Recognition of a DksA C4-type domain by an antibody Fv

A glutamate on a loop of the target lay where the two antibody chains met, surrounded by side chains from both VH and VL. The target was a DksA C4-type domain-containing protein from Chloroflexota, possibly a single domain of it. All structures and binding outcomes described here were computed rather than measured.

Target sequence: MAIDRLPRAEARVTEGQREAIEEAMRIIVEEDRERGVDPFATFGCRRCGKQRQLIGSVDYEGIRLCNSCATRFEMARMTGKARSAAAFVGQTTNAH

Starting Fv: VH: EVQLQESGAELMKPGASVKISCKATGYFDSRNPWEWIKQRPGHSLEWIGEILTFLNMAYYNEKVKGKVTFTADASSNTAYMQLSSLTSEDSAVYYCARWGNGLQYWGQGTTLTVSS VL: DIELTQSPATLSVTPGDSVSLSCRASQSVSEFLHWYQQKSHESPRLLIKYATESLSGIPSRFSGSGSGTDFTLSINSVETEDFGVYFCQQILNLPFTFGGGTKLDIK

The two are predicted to dock like this:
Amino acid sequence: MAIDRLPRAEARVTEGQREAIEEAMRIIVEEDRERGVDPFATFGCRRCGKQRQLIGSVDYEGIRLCNSCATRFEMARMTGKARSAAAFVGQTTNAH
Amino acid sequence: EVQLQESGAELMKPGASVKISCKATGYFDSRNPWEWIKQRPGHSLEWIGEILTFLNMAYYNEKVKGKVTFTADASSNTAYMQLSSLTSEDSAVYYCARWGNGLQYWGQGTTLTVSS
Amino acid sequence: DIELTQSPATLSVTPGDSVSLSCRASQSVSEFLHWYQQKSHESPRLLIKYATESLSGIPSRFSGSGSGTDFTLSINSVETEDFGVYFCQQILNLPFTFGGGTKLDIK
């Protein structure tokens, strides 16, 4: 049985999937603000390596990602490009 | 104070289905995944999968595809794991767990016994 | 699946002894390994995350070391409350597999 491939196609989130992920990430930011999470509280994001707002961050298996990196991870996870937050963080280490 | 309370022990017959619940009480973020872990008597822990309720997405161990289904009810802060087509190999303690603020919280475990 | 092999399977010690528990991964998991303690009739408890980071409230006699494929949990001066089973877990690749456990028994 021959496996024949279409012209190279990159795995990508659909526009609807991107919008759903981005909306969910905006909602948790709003929820944190409504609950009074300190807007000046920060933490060291393990993916980007910067001090980022605690508001809107997500903890994956003990790995905390800022809102932006969590958004990128969920898109990567949806397309199979990262199977875990740990793998996603390791990709940054190996991205060069 | 965060606490995870699982449903009580179940005695089931082969071929049946069962639904195990895990209720979170105290402050607990809706974005934290619900994780499910199996432990057969005298055996190690087995990761079953997780559900991210704020994204309505679930990730399963491939070994349990078709056997296990995760659901959740955000209004009651409760997650569910349904096991179908039960066999004696499904007899185990089932834990739920969640990460939050760099800590991990575990339910007390639900003992499932499948016997004829 | 990434296989984690723990050794020894059972370790019998007297309180006050210092011990090392081994976890070997079938492929590199970098630092993405957790250690758990499970006492009889209890849920597991996380002791160490990322191979070396102790959680708040965990006694200082517990420490983790290693990276890649070889990991060690060390307990300096074992106390009677430390007896139980210890598991490692990798969190790099799905499924997030656990090791088979090391039982720490009183001699």

Numbering is sequential along each chain. The glutamate was target E61, and the site extended from it across neighboring strands, loops and helices. Each variant was made from, and compared with, the best design so far, initially the starting Fv.

VH Y59→T replaced a CDR-H2 tyrosine that lay against target R77 and hydrogen-bonded to it. With this mutation, the binder was predicted to underperform the starting design. Threonine made no steady target contact, and VH M57 lost its hold on target M78. Lost reach may have contributed, and the tyrosine was retained.

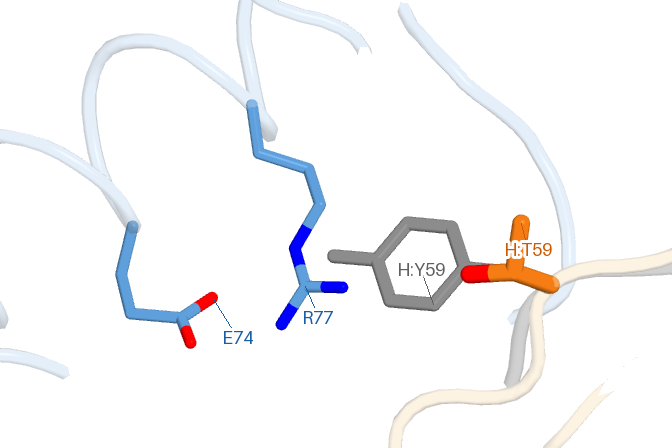
VH Y59→T beside target E74 and R77, with the old side chain gray, the new one orange and target residues blue. The close-ups each come from a single predicted structure, whose polar contacts are dashed; the text goes by what most predictions agree on, which may be fewer bonds.

VL F96→V shortened a CDR-L3 residue resting on target E61 and S84. The mutation was expected to leave the complex about as stable as before. Valine lost those contacts, while the hydrogen bond to the E61 backbone passed from VL H34 to VL Y50. The ring seemed dispensable, but the variant was not adopted.

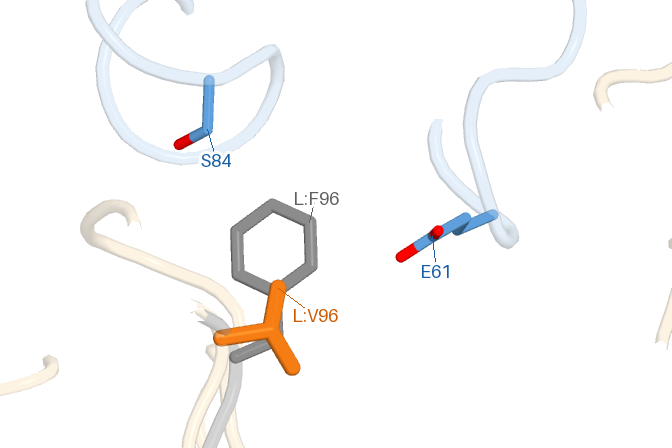
VL F96→V with target E61 and S84.

VH P33→S changed a CDR-H1 proline that only grazed target D59. Predicted affinity stayed essentially as it was. Serine made no lasting contact, so little was apparently at stake, and proline remained.

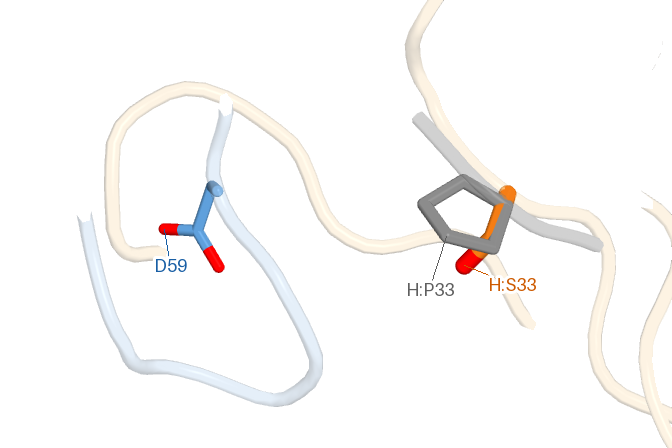
VH P33→S near target D59.

VH R31→K/F54→L/G100→A altered all three VH loops. R31 had lain against target I28 and V58, paired with D32 and hydrogen-bonded to the S57 backbone. F54 had covered target A24, M25 and I28, and G100 had brushed D59. Together the mutations produced little change in modelled binding. Lysine preserved the salt bridge, the hydrogen bond and the I28 contact, leucine let go of M25, and alanine made no steady contact. The conserved charge may have helped, but individual effects could not be separated, and none was kept.

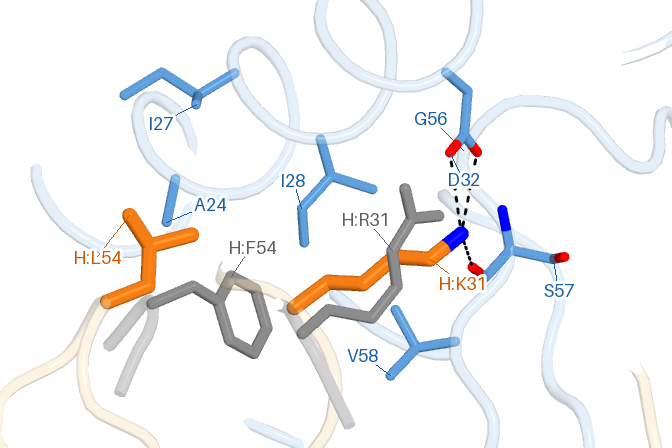
VH R31→K/F54→L with target A24, I28, D32, S57 and V58.

VL H34→N replaced the CDR-L1 histidine hydrogen-bonded to the backbone of target E61. Binding was expected to stay level with the best design so far. Asparagine did not take over the bond, and VL I91 slipped off target E61 and I63. The bond evidently contributed little, though histidine stayed in the design.

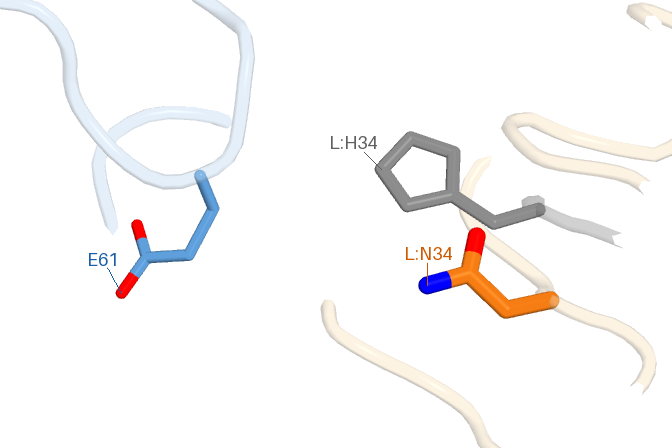
VL H34→N beside target E61.

VH R31→W/W99→D and VL I91→M were combined. R31 had formed the salt bridge to target D32, W99 in CDR-H3 had rested on target E61 and G62, and I91 in CDR-L3 had touched E61 and I63. The model indicated a much weaker interface, and the set was dropped. No reliable pose emerged, so new contacts could not be read. Losing the salt bridge and placing an aspartate near E61 were plausible causes, but neither was isolated.

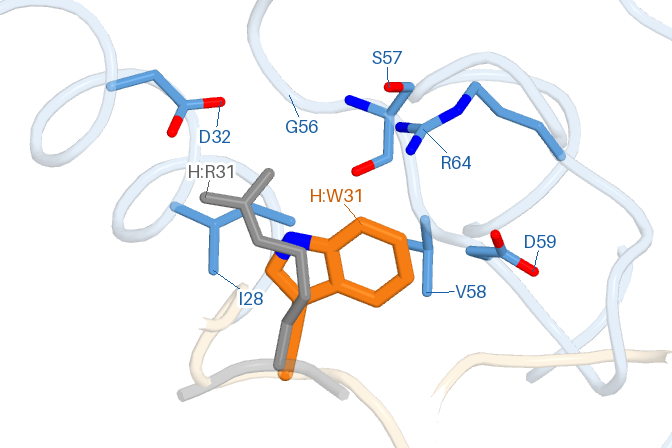
VH R31→W laid onto the earlier design's pose, with target I28, D32, S57, V58 and D59.

VL I91→V trimmed the isoleucine touching target E61 and I63 by one carbon. The variant was predicted to track the best design so far closely. Valine only skimmed target S84 and A86, while VL N93 came against target R83. Small readjustments may have absorbed the loss, and isoleucine was retained.

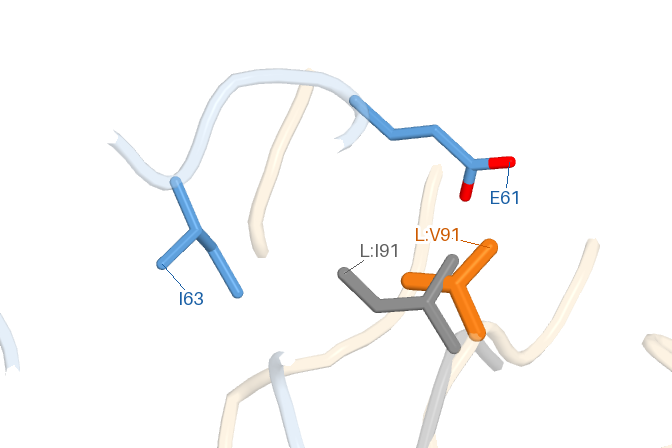
VL I91→V with target E61 and I63.

VH Y59→H was joined with VL F32→Y/F96→L. Y59 had held target R77, F32 in CDR-L1 had covered target I63, A86 and V89, and F96 had met E61 and S84. The complex was expected to be about equally stable, and the variant was set aside. The pose shifted: histidine and leucine made no steady contact, and the new tyrosine lay on target A86 and G90. VH R31 left target D32 and reached Y60 and the R77 backbone, so a different seating may have offset the losses.

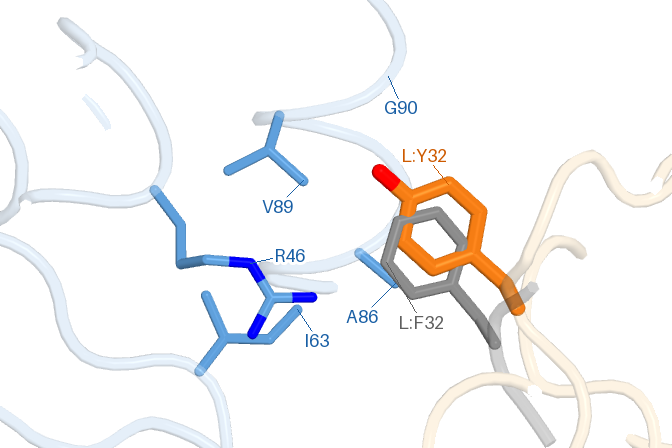
VL F32→Y with target R46, I63, A86, V89 and G90.

VH F54→L, now made alone, changed the CDR-H2 ring lying on target A24, M25 and I28. Predicted affinity fell, and phenylalanine stayed. Leucine kept A24 and I28 but missed M25, suggesting that this nonpolar helix face suited a broader side chain. The same mutation had been tolerated alongside VH R31→K/G100→A, so its cost apparently depended on context.

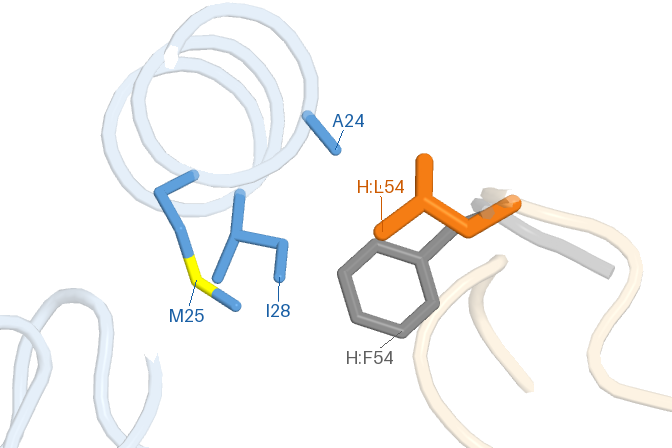
VH F54→L against target A24, M25 and I28.

VL L94→Y enlarged a CDR-L3 residue that had scarcely reached target R83. The result was essentially unaltered binding in the model. Tyrosine lay against target R77 and R83 and hydrogen-bonded to R77, but VH Y59 lost its own bond to that arginine. One partner seemed merely to replace another, and the mutation was not kept.

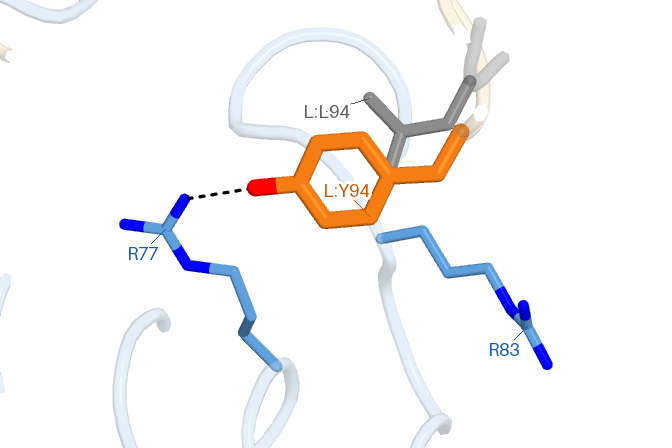
VL L94→Y with target R77 and R83.

VH M57→K put a charge in place of the CDR-H2 methionine resting on target M78. Binding was expected to increase, and this variant became the best design so far. Lysine hardly touched M78. Elsewhere, VH N32 gained a hydrogen bond to the backbone of target D59, while VH D29 moved away from both the like-charged target D32 and its salt-bridge partner R35. These mixed changes did not clearly explain the gain.

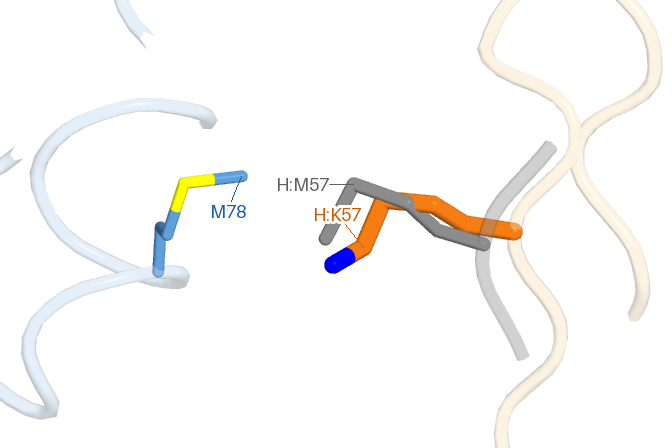
VH M57→K beside target M78.

VH Y59→L, made with K57 in place, removed the ring and hydroxyl that engaged target R77. The model indicated a stronger interface, and leucine was carried forward. It made only glancing contact with R77, and VH K57 now lay near that like charge. The contacts did not account for the result, but they showed that the earlier threonine penalty could not be read as a general need for this hydrogen bond.

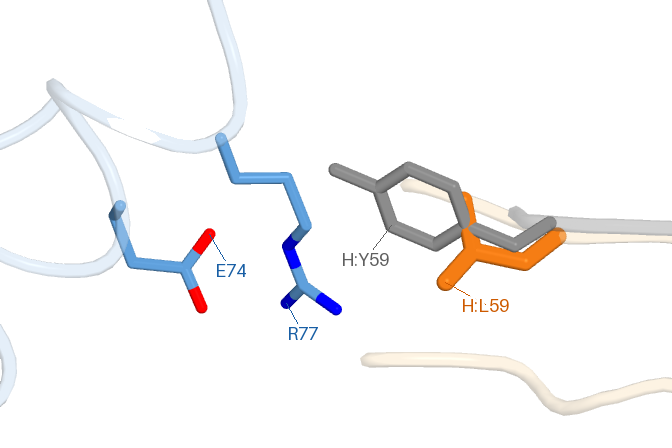
VH Y59→L with target E74 and R77.

VL F32→G removed the side chain covering target I63, A86 and V89. The variant was predicted to fall far short of the best design so far and was discarded. Glycine made no steady contact. It left a nonpolar patch uncovered and may also have loosened CDR-L1, since glycine allows unusual backbone freedom.

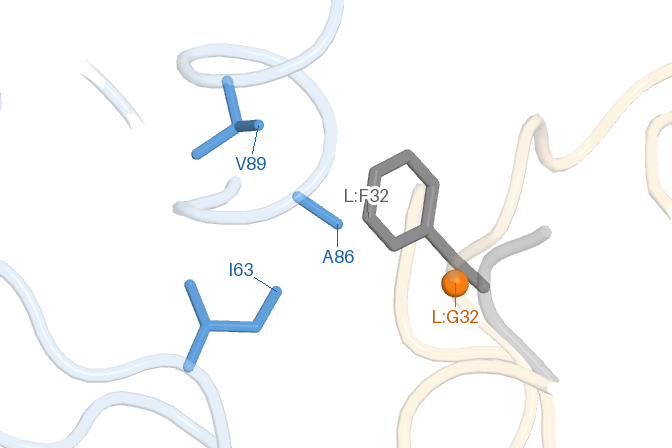
VL F32→G with target I63, A86 and V89.

VH L52→S was combined with VL F32→L/Y50→A. L52 had lightly touched target Y60, E74 and R77, and F32 had covered the I63 patch. Y50, in CDR-L2, had lain against target R46, G62 and I63 and hydrogen-bonded to the backbone of the latter two. The set was expected to weaken the complex greatly and was rejected. The model found no dependable pose. Loss of the well-connected Y50 was a reasonable suspect, though it was never tested alone.

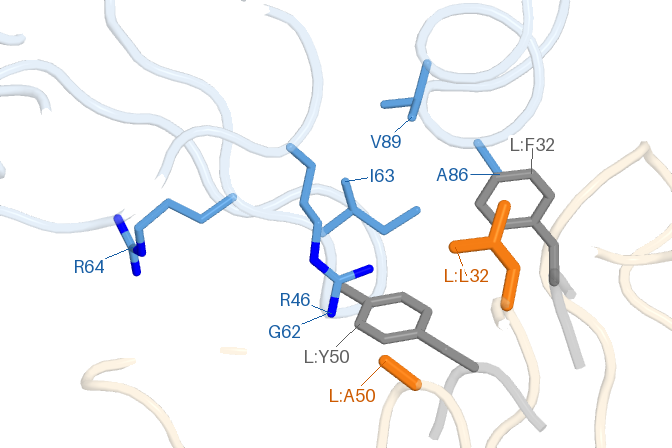
VL F32→L/Y50→A with target R46, G62, I63, A86 and V89.

VL N93→D charged a CDR-L3 residue that had no steady target contact. Predicted affinity improved, and the mutation joined VH K57 and L59 in the best design so far. Aspartate settled against target R83 and formed a salt bridge, and the backbone of VL L94 gained a hydrogen bond to the same arginine. A side chain of nearly the same shape had probably secured R83 through complementary charge.

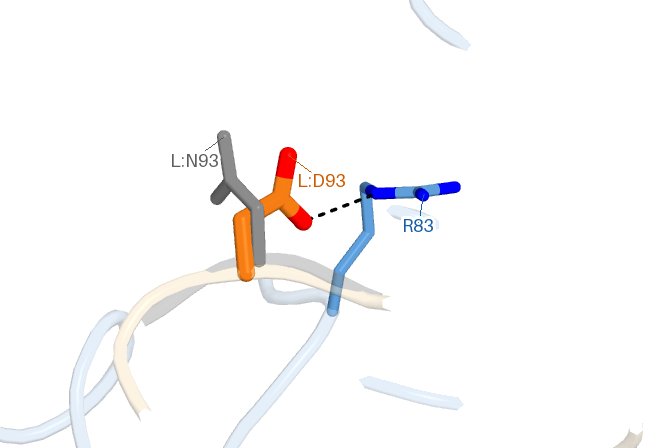
VL N93→D with target R83.

VH N32→S/L59→Y/L103→G included a return to the original tyrosine. N32 had touched target D59 and hydrogen-bonded to its backbone, L59 had grazed target R77, and L103 had no steady contact. The combination produced tighter modelled binding, and all three mutations were adopted. Serine still touched D59 without the hydrogen bond, tyrosine regained its hold on R77, and glycine made no steady contact. VH K57 no longer crowded R77, which may have helped, although VL E53 lost its salt bridge to target R46. No single mutation could be credited.

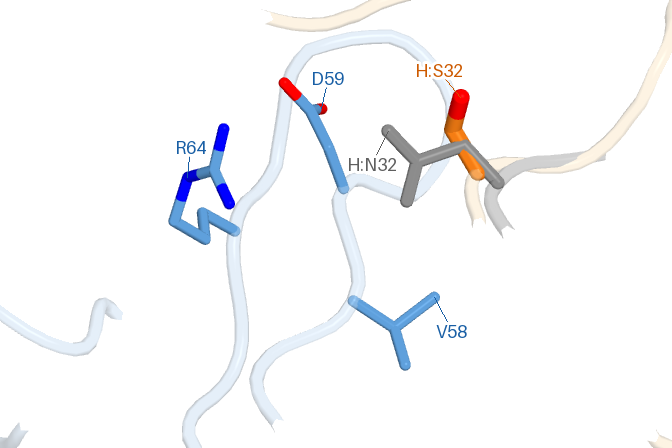
VH N32→S with target V58, D59 and R64.

VL F32→A reduced the ring on target I63, A86 and V89 to a methyl group. Binding was expected to stay about level, and phenylalanine was retained. Alanine just brushed A86, and the salt bridge to target R46 passed from VL E31 to VL E53. Lost ring contacts alone therefore seemed insufficient to explain the glycine result. Backbone flexibility, or the mutations acquired in between, may have made the difference.

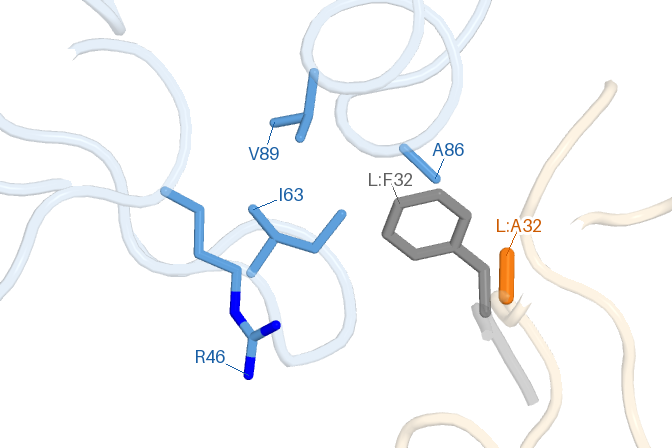
VL F32→A with target R46, I63, A86 and V89.

The best design overall carried VH N32→S/M57→K/L103→G and VL N93→D. It was predicted to bind far better than the starting Fv, with a confidently modelled interface.

Final Fv: VH: EVQLQESGAELMKPGASVKISCKATGYFDSRSPWEWIKQRPGHSLEWIGEILTFLNKAYYNEKVKGKVTFTADASSNTAYMQLSSLTSEDSAVYYCARWGNGGQYWGQGTTLTVSS VL: DIELTQSPATLSVTPGDSVSLSCRASQSVSEFLHWYQQKSHESPRLLIKYATESLSGIPSRFSGSGSGTDFTLSINSVETEDFGVYFCQQILDLPFTFGGGTKLDIK

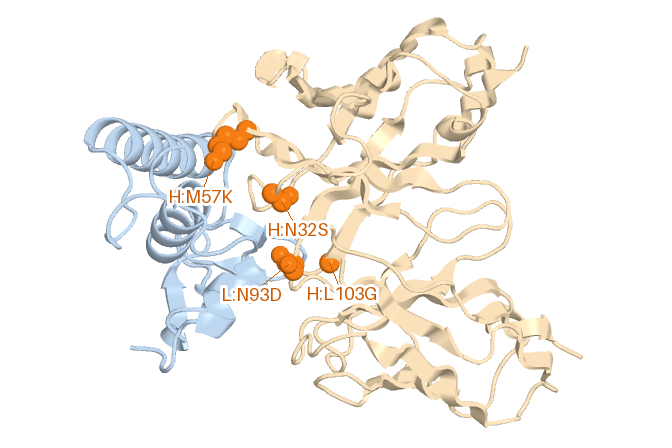
The final complex, with the target pale blue, the binder pale orange and side chains that differ from the start as orange spheres.

The predictions favored a binder that enclosed target E61, G62 and I63 with aromatic side chains at VH 99 and VL 50, although both were changed only in combinations. They favored phenylalanine at VH 54 for the M25 and I28 helix face, and aspartate at VL 93 for target R83. A basic residue at VH 31 paired with the acids of that same helix, reaching target E31 in the final design. Lysine was preferred to methionine at VH 57 for unclear reasons. Target R77 was held by VH E50 and Y59, though leucine at 59 also served, and VL 34, 91 and 96 tolerated smaller residues. The predictions argued against glycine at VL 32, threonine at VH 59 and leucine alone at VH 54, and against stripping several of the large side chains around the E61 loop at once.